# Shaping a nanobody against a bacterial UPF0235 protein

A phenylalanine sits in the first strand of the bacterial UPF0235 protein COX92_01455, in a site that also includes isoleucines, a leucine and several polar residues. This protein was the target for a nanobody, whose three binding loops are called CDR1, CDR2 and CDR3.

Target sequence: MKIFVRVKPKAKEEKVEKIDDINFNVQVRALPEKGKANRAVIRALADYFNIGQSNIQIVSGSKSKLKIIEITKR

Starting nanobody: QVQLVETGGGSVQAGDSLTLSCAASERISSFELLGWYRQVPGKEREPVAALRTSDGLANYADSVEGRFTISRDNAKNTMYLRMSSLKPEDTAVYYCAARGGLGGGTDYTYWGQGTQVTVSS

All structures and binding effects described here came from computation, not experiment. Residues are numbered sequentially along each chain, without an antibody numbering scheme, and belong to the nanobody unless assigned to the target. Each variant was made from, and compared with, the incumbent, meaning the best design up to that point.

## Variant 1

R52L+G100D left the ranking essentially unchanged. It removed a positive charge from CDR2 and added a negative one to CDR3. Neither the starting nanobody nor the variant could be placed reliably on the target, so there were no contacts to compare, and the starting design remained the incumbent.

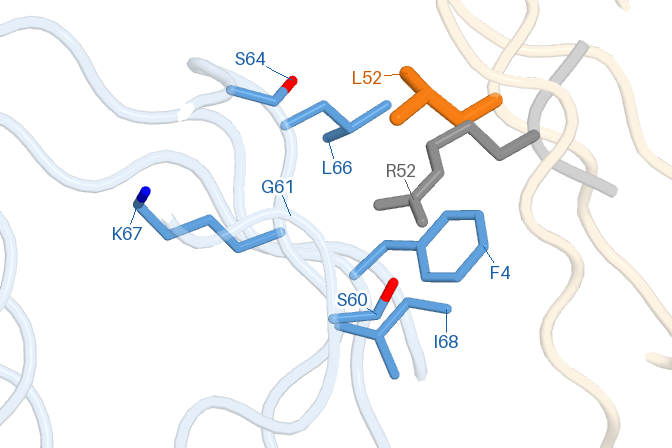
R52L near target F4, L66 and I68, with the old side chain gray, the new one orange and target residues blue. Only one of the repeated predictions is pictured each time, with dashes for its possible hydrogen bonds; some don't hold up in repeat predictions, and the text doesn't count them.

## Variant 2

A50F+N59D+G100Q ranked lower and was discarded. CDR2 received an aromatic ring and a carboxylate, and CDR3 an amide. The binding position remained uncertain, leaving the decline unexplained.

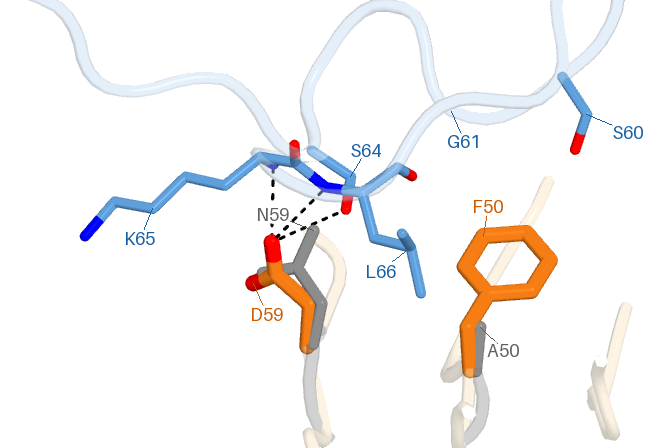
N59D and A50F near target S60, S64 and L66, with the old binder overlaid on the new pose.

## Variant 3

L33P+R99L was expected to enhance affinity and became the incumbent. A defined binding position now emerged, with P33 in CDR1 resting against target F4 and L66. L99 in CDR3 only grazed target R6 and N23.

Proline offers a compact nonpolar ring and restricts the backbone, which may have suited this hydrophobic patch. Removing R99 may also have relieved repulsion from target R6. The two contributions could not be separated.

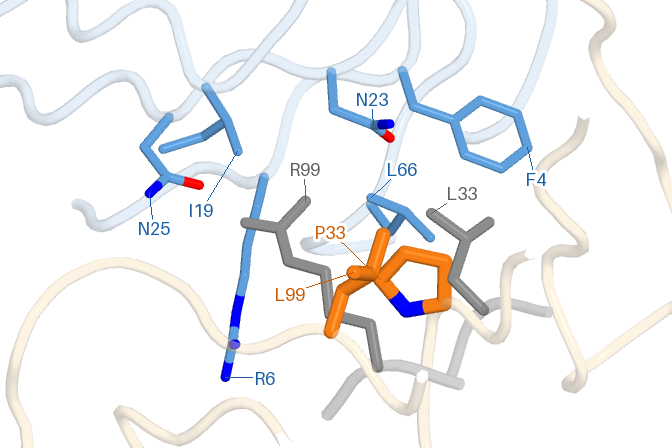
L33P and R99L with target F4, R6, N23 and L66.

## Variant 4

With N59V+G104P+G105Y, the modelled interface improved greatly, and all three replacements were carried forward. N59 in CDR2 had hydrogen-bonded to the backbone of target K2 and lain against target K2 and F4. Valine gave up the bond but kept that packing and extended it to target I3, I22 and I68. R52 also gained contact with target I68.

A small, branched hydrocarbon plausibly suited this nonpolar cluster better than an amide. Positions 104 and 105 made no lasting contact before or after, although they could have helped by shaping CDR3.

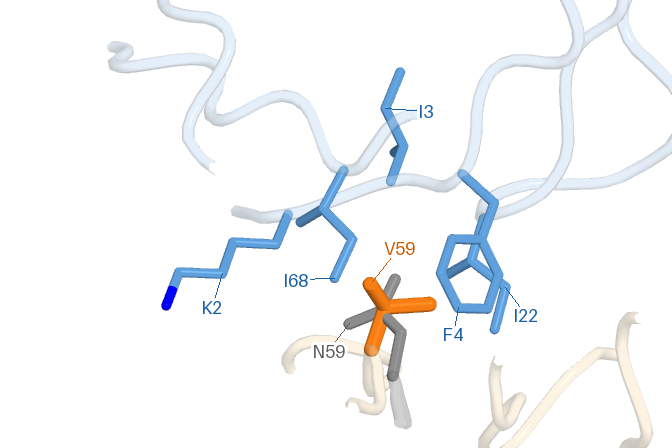
N59V among target K2, I3, F4, I22 and I68.

## Variant 5

L51V+L57I+G100A was expected to be a weaker binder and was not kept. Position 51 still brushed target F4, position 57 still met target I68, and position 100 still had no stable partner. R52 even added packing against target S60. These contacts did not account for the loss.

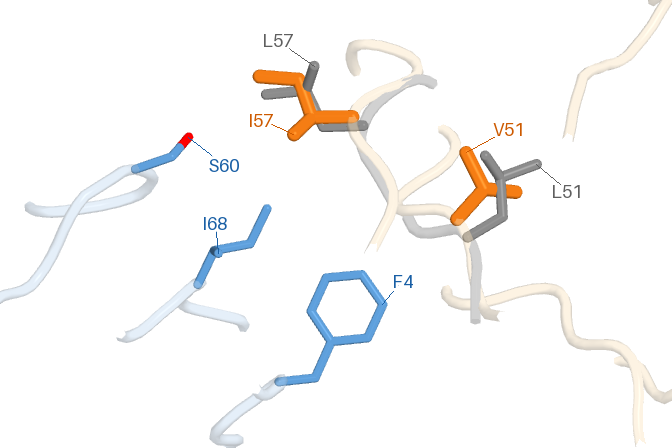
L57I and L51V near target F4, S60 and I68.

## Variant 6

R52W+V59F ranked far lower, and the incumbent stood. R52 had lain against target F4, L66 and I68 while hydrogen-bonding to target S60 and the backbone of target L66. Arginine can do both because its flexible hydrocarbon stem ends in a group rich in hydrogen-bond donors.

With large rings at 52 and 59, no reliable binding position remained. Crowding, the loss of arginine's bonds, or both may have been responsible.

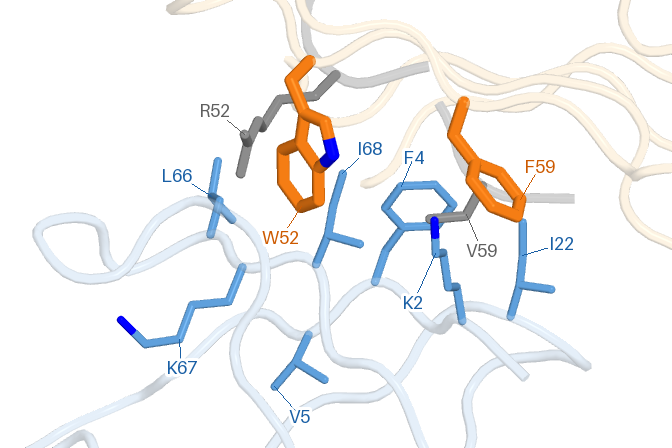
R52W and V59F near target K2, F4, I22, L66 and I68.

## Variant 7

The modelled interface deteriorated sharply with D55S+L57P+V59I, which was rejected. Yet the partners were unchanged: S55 skimmed target S60, P57 met target I68, and I59 reached everything valine had. Proline may have strained CDR2, or isoleucine may have fitted less well, but the contacts revealed neither.

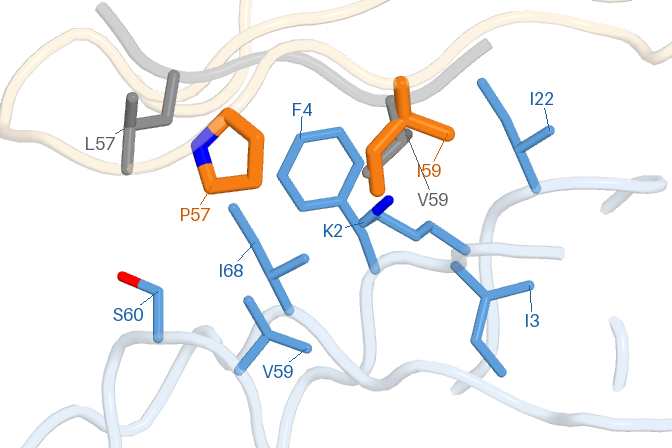
V59I and L57P near target I3, F4, I22 and I68.

## Variant 8

P33N+L57F was expected to reduce affinity substantially and was set aside. Asparagine kept proline's contact with target L66 but lost target F4. F57 reached the target's V59 as well as its I68, while the nanobody's own V59 lost target I3.

In CDR1, E32 exchanged a backbone hydrogen bond to target R6 for a salt bridge with the same residue. The new contacts apparently did not compensate for the disturbed packing.

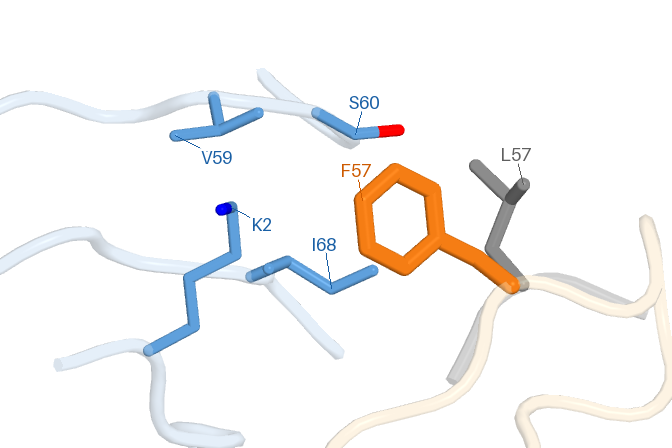
L57F beside target K2, V59, S60 and I68.

## Variant 9

L57A+V59N+Y105G was expected to be a much weaker binder, so the incumbent was retained. N59 recovered its bond to the backbone of target K2 but lost target I3, I22 and I68. Alanine at 57 only grazed target F4 and I68, where leucine had packed against the latter. Position 105 again had no steady partner.

The result was consistent with nonpolar coverage mattering more than that hydrogen bond, though it did not isolate position 59.

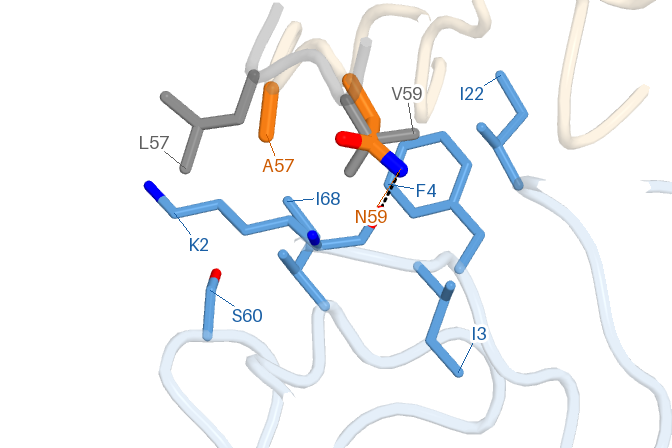
V59N and L57A near target K2, F4, I22 and I68.

## Variant 10

R52F+D55E+L57T ranked far below the incumbent, which stayed, and had no dependable binding position. Phenylalanine could not supply arginine's hydrogen bonds, and threonine offered target I68 less hydrocarbon than leucine had. Either could have mattered, as could lengthening D55, which had only brushed target S60.

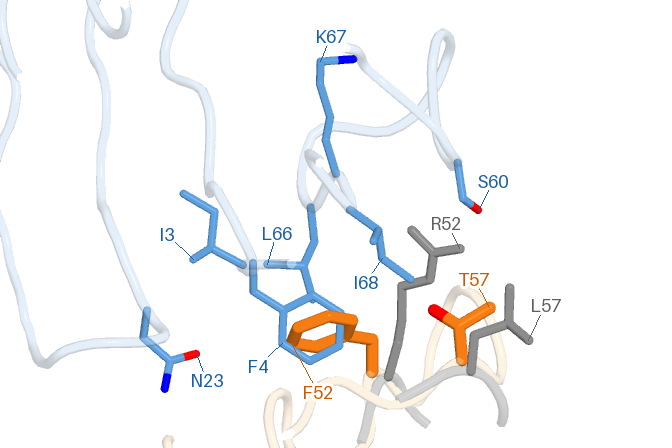
R52F and L57T near target F4, S60, L66 and I68, with the variant overlaid on the earlier design's pose.

## Variant 11

E32R+R52T+L57I was expected to reduce affinity greatly and was dropped. E32 had packed against target L66 and formed a backbone hydrogen bond with target R6. The variant could no longer be placed reliably. Arginine at 32 may have been repelled by target R6, and threonine at 52 was probably too short to span the old arginine's partners.

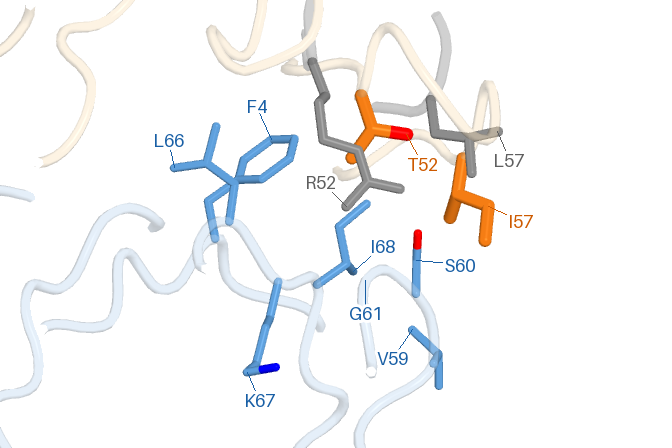
R52T and L57I near target F4, S60, L66 and I68.

## Variant 12

A58M+V59M+L99Q also ranked far lower and was discarded. A58 had just reached target F4, V59 had sat in the nonpolar cluster, and L99 had lacked a stable partner in the incumbent. The variant's placement was uncertain. Two adjacent methionines may have been too long for the space, despite their hydrophobicity.

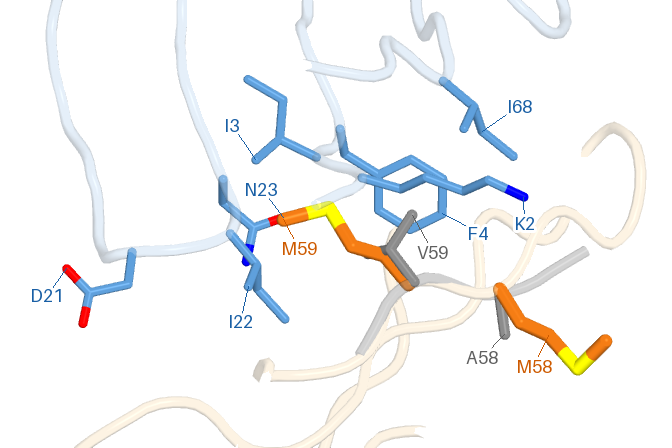
V59M and A58M near target F4, I22 and I68, with the variant overlaid on the earlier design's pose.

## Variant 13

Under A50G+R52S+L57D, the modelled interface deteriorated, and the incumbent was kept. The nanobody adopted a different binding position. A50 had packed against target F4, whereas glycine only skimmed target F4 and L66. S52 retained just a glancing contact with target L66, and D57 lay against target S64 instead of I68. Smaller or charged side chains probably gave the hydrophobic patch too little to hold.

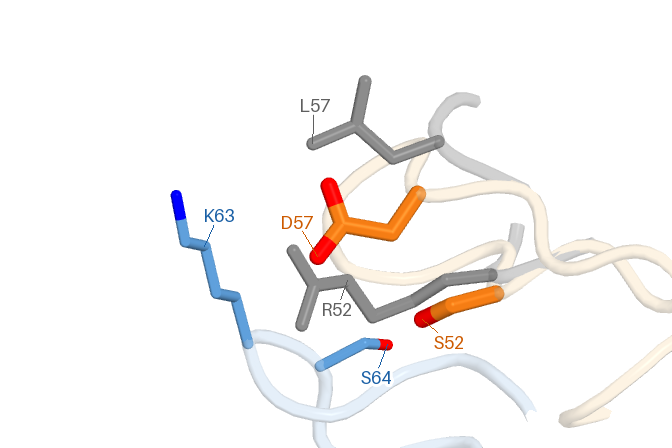
R52S and L57D near target K63 and S64, with the old binder overlaid on the new pose.

## Variant 14

R52L+V59I was expected to be a far weaker binder and was not adopted. The nanobody shifted, although I59 kept all of valine's partners. L52 still packed against target F4 and L66 but lost target I68 and both hydrogen bonds.

R52L had appeared in variant 1 with no net change, but that background had no defined interface to lose. Here the missing bonds offered a plausible explanation, though V59I, shared with variant 7, could also have contributed.

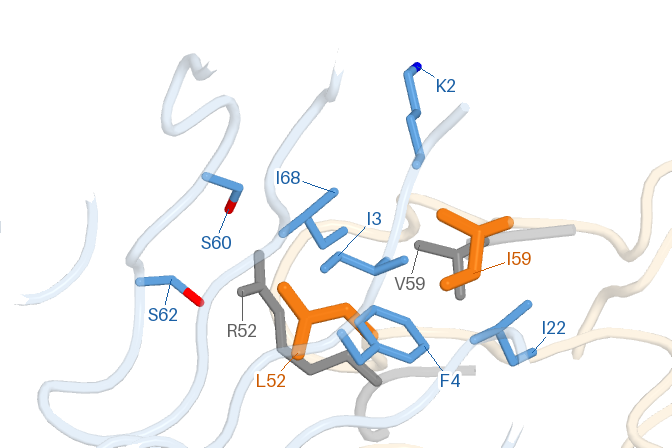
V59I and R52L near target F4, I22, S60 and I68.

## Variant 15

A50V+A58V+L99M ranked lower and was rejected. V50 added target I22 to its contact with target F4, and R52 gained packing against target S60. However, P33 lost target F4, as did position 58, while position 99 still had no steady contact. Extra bulk near the target's aromatic ring may have displaced neighbouring residues.

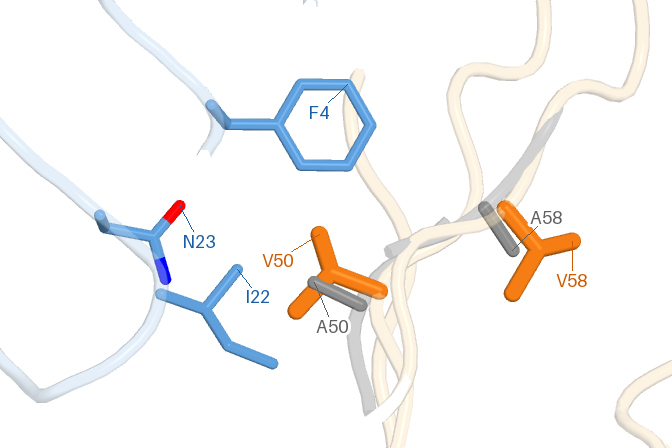
A50V and A58V near target F4, I22 and N23.

## Variant 16

P33E+V59L was expected to reduce affinity markedly, leaving the incumbent in place. E33 kept target F4, formed a salt bridge with target R6 and hydrogen-bonded to target N23, but lost target L66. E32 also formed a salt bridge with target R6, while losing its backbone bond there and its packing on target L66. L59 no longer reached target I68.

As in variant 8, added charge pairing accompanied poorer packing. Exposed salt bridges compete with water and often repay little.

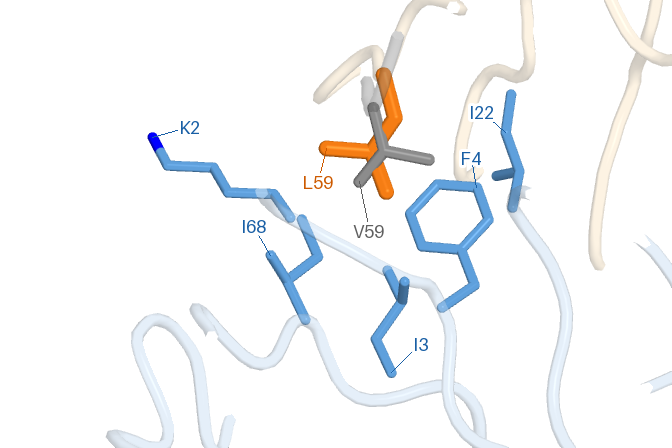
V59L among target K2, I3, F4, I22 and I68.

## Variant 17

L51V+Y108S+T109I was expected to enhance affinity and became the incumbent. V51 in CDR2 brushed target F4 as leucine had, and CDR3 positions 108 and 109 made no lasting contact before or after. The contacts did not explain the gain, which may have been indirect. L51V had also been part of the lower-ranked variant 5, so its own effect remained unknown.

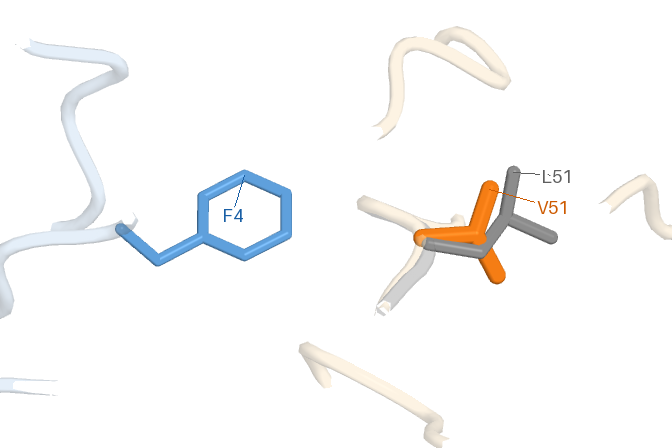
L51V beside target F4.

## What the predictions favored

Variant 17 was the best design overall, ranking far above the start with a confidently modelled interface. It carried L33P+L51V+N59V+R99L+G104P+G105Y+Y108S+T109I.

Final nanobody: QVQLVETGGGSVQAGDSLTLSCAASERISSFEPLGWYRQVPGKEREPVAAVRTSDGLAVYADSVEGRFTISRDNAKNTMYLRMSSLKPEDTAVYYCAALGGLGPYTDSIYWGQGTQVTVSS

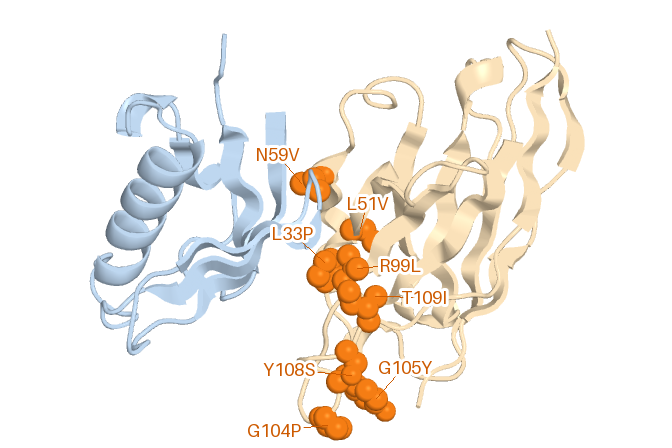
The final complex, with the target pale blue, the nanobody pale orange and side chains that differ from the start as orange spheres.

The predictions favored close nonpolar packing around target F4, L66, I68 and I22, supplied mainly by CDR1 and CDR2. Because replacements always came in groups, the preferences at individual positions were inferences.

Compact side chains suited positions 33, 50 and 59: proline against target F4 and L66, alanine against target F4, and valine among target K2, I3, F4, I22 and I68. Leucine at 57 covered target I68. Position 52 favored arginine, which combined packing with hydrogen bonds to target S60 and the backbone of target L66. E32 added a backbone bond to target R6 and packing on target L66. In the framework, Y37 hydrogen-bonded to target D20 and P47 lay against target D20 and I22, though neither was varied. CDR3 made no steady contact, so any benefit from it was probably indirect.

Once this interface had formed, the predictions argued against replacing R52 or L57, enlarging positions 50, 58 or 59, and placing polar side chains at 33 or 59. Above all, they disfavored trading packing on the hydrophobic patch for an extra salt bridge or hydrogen bond.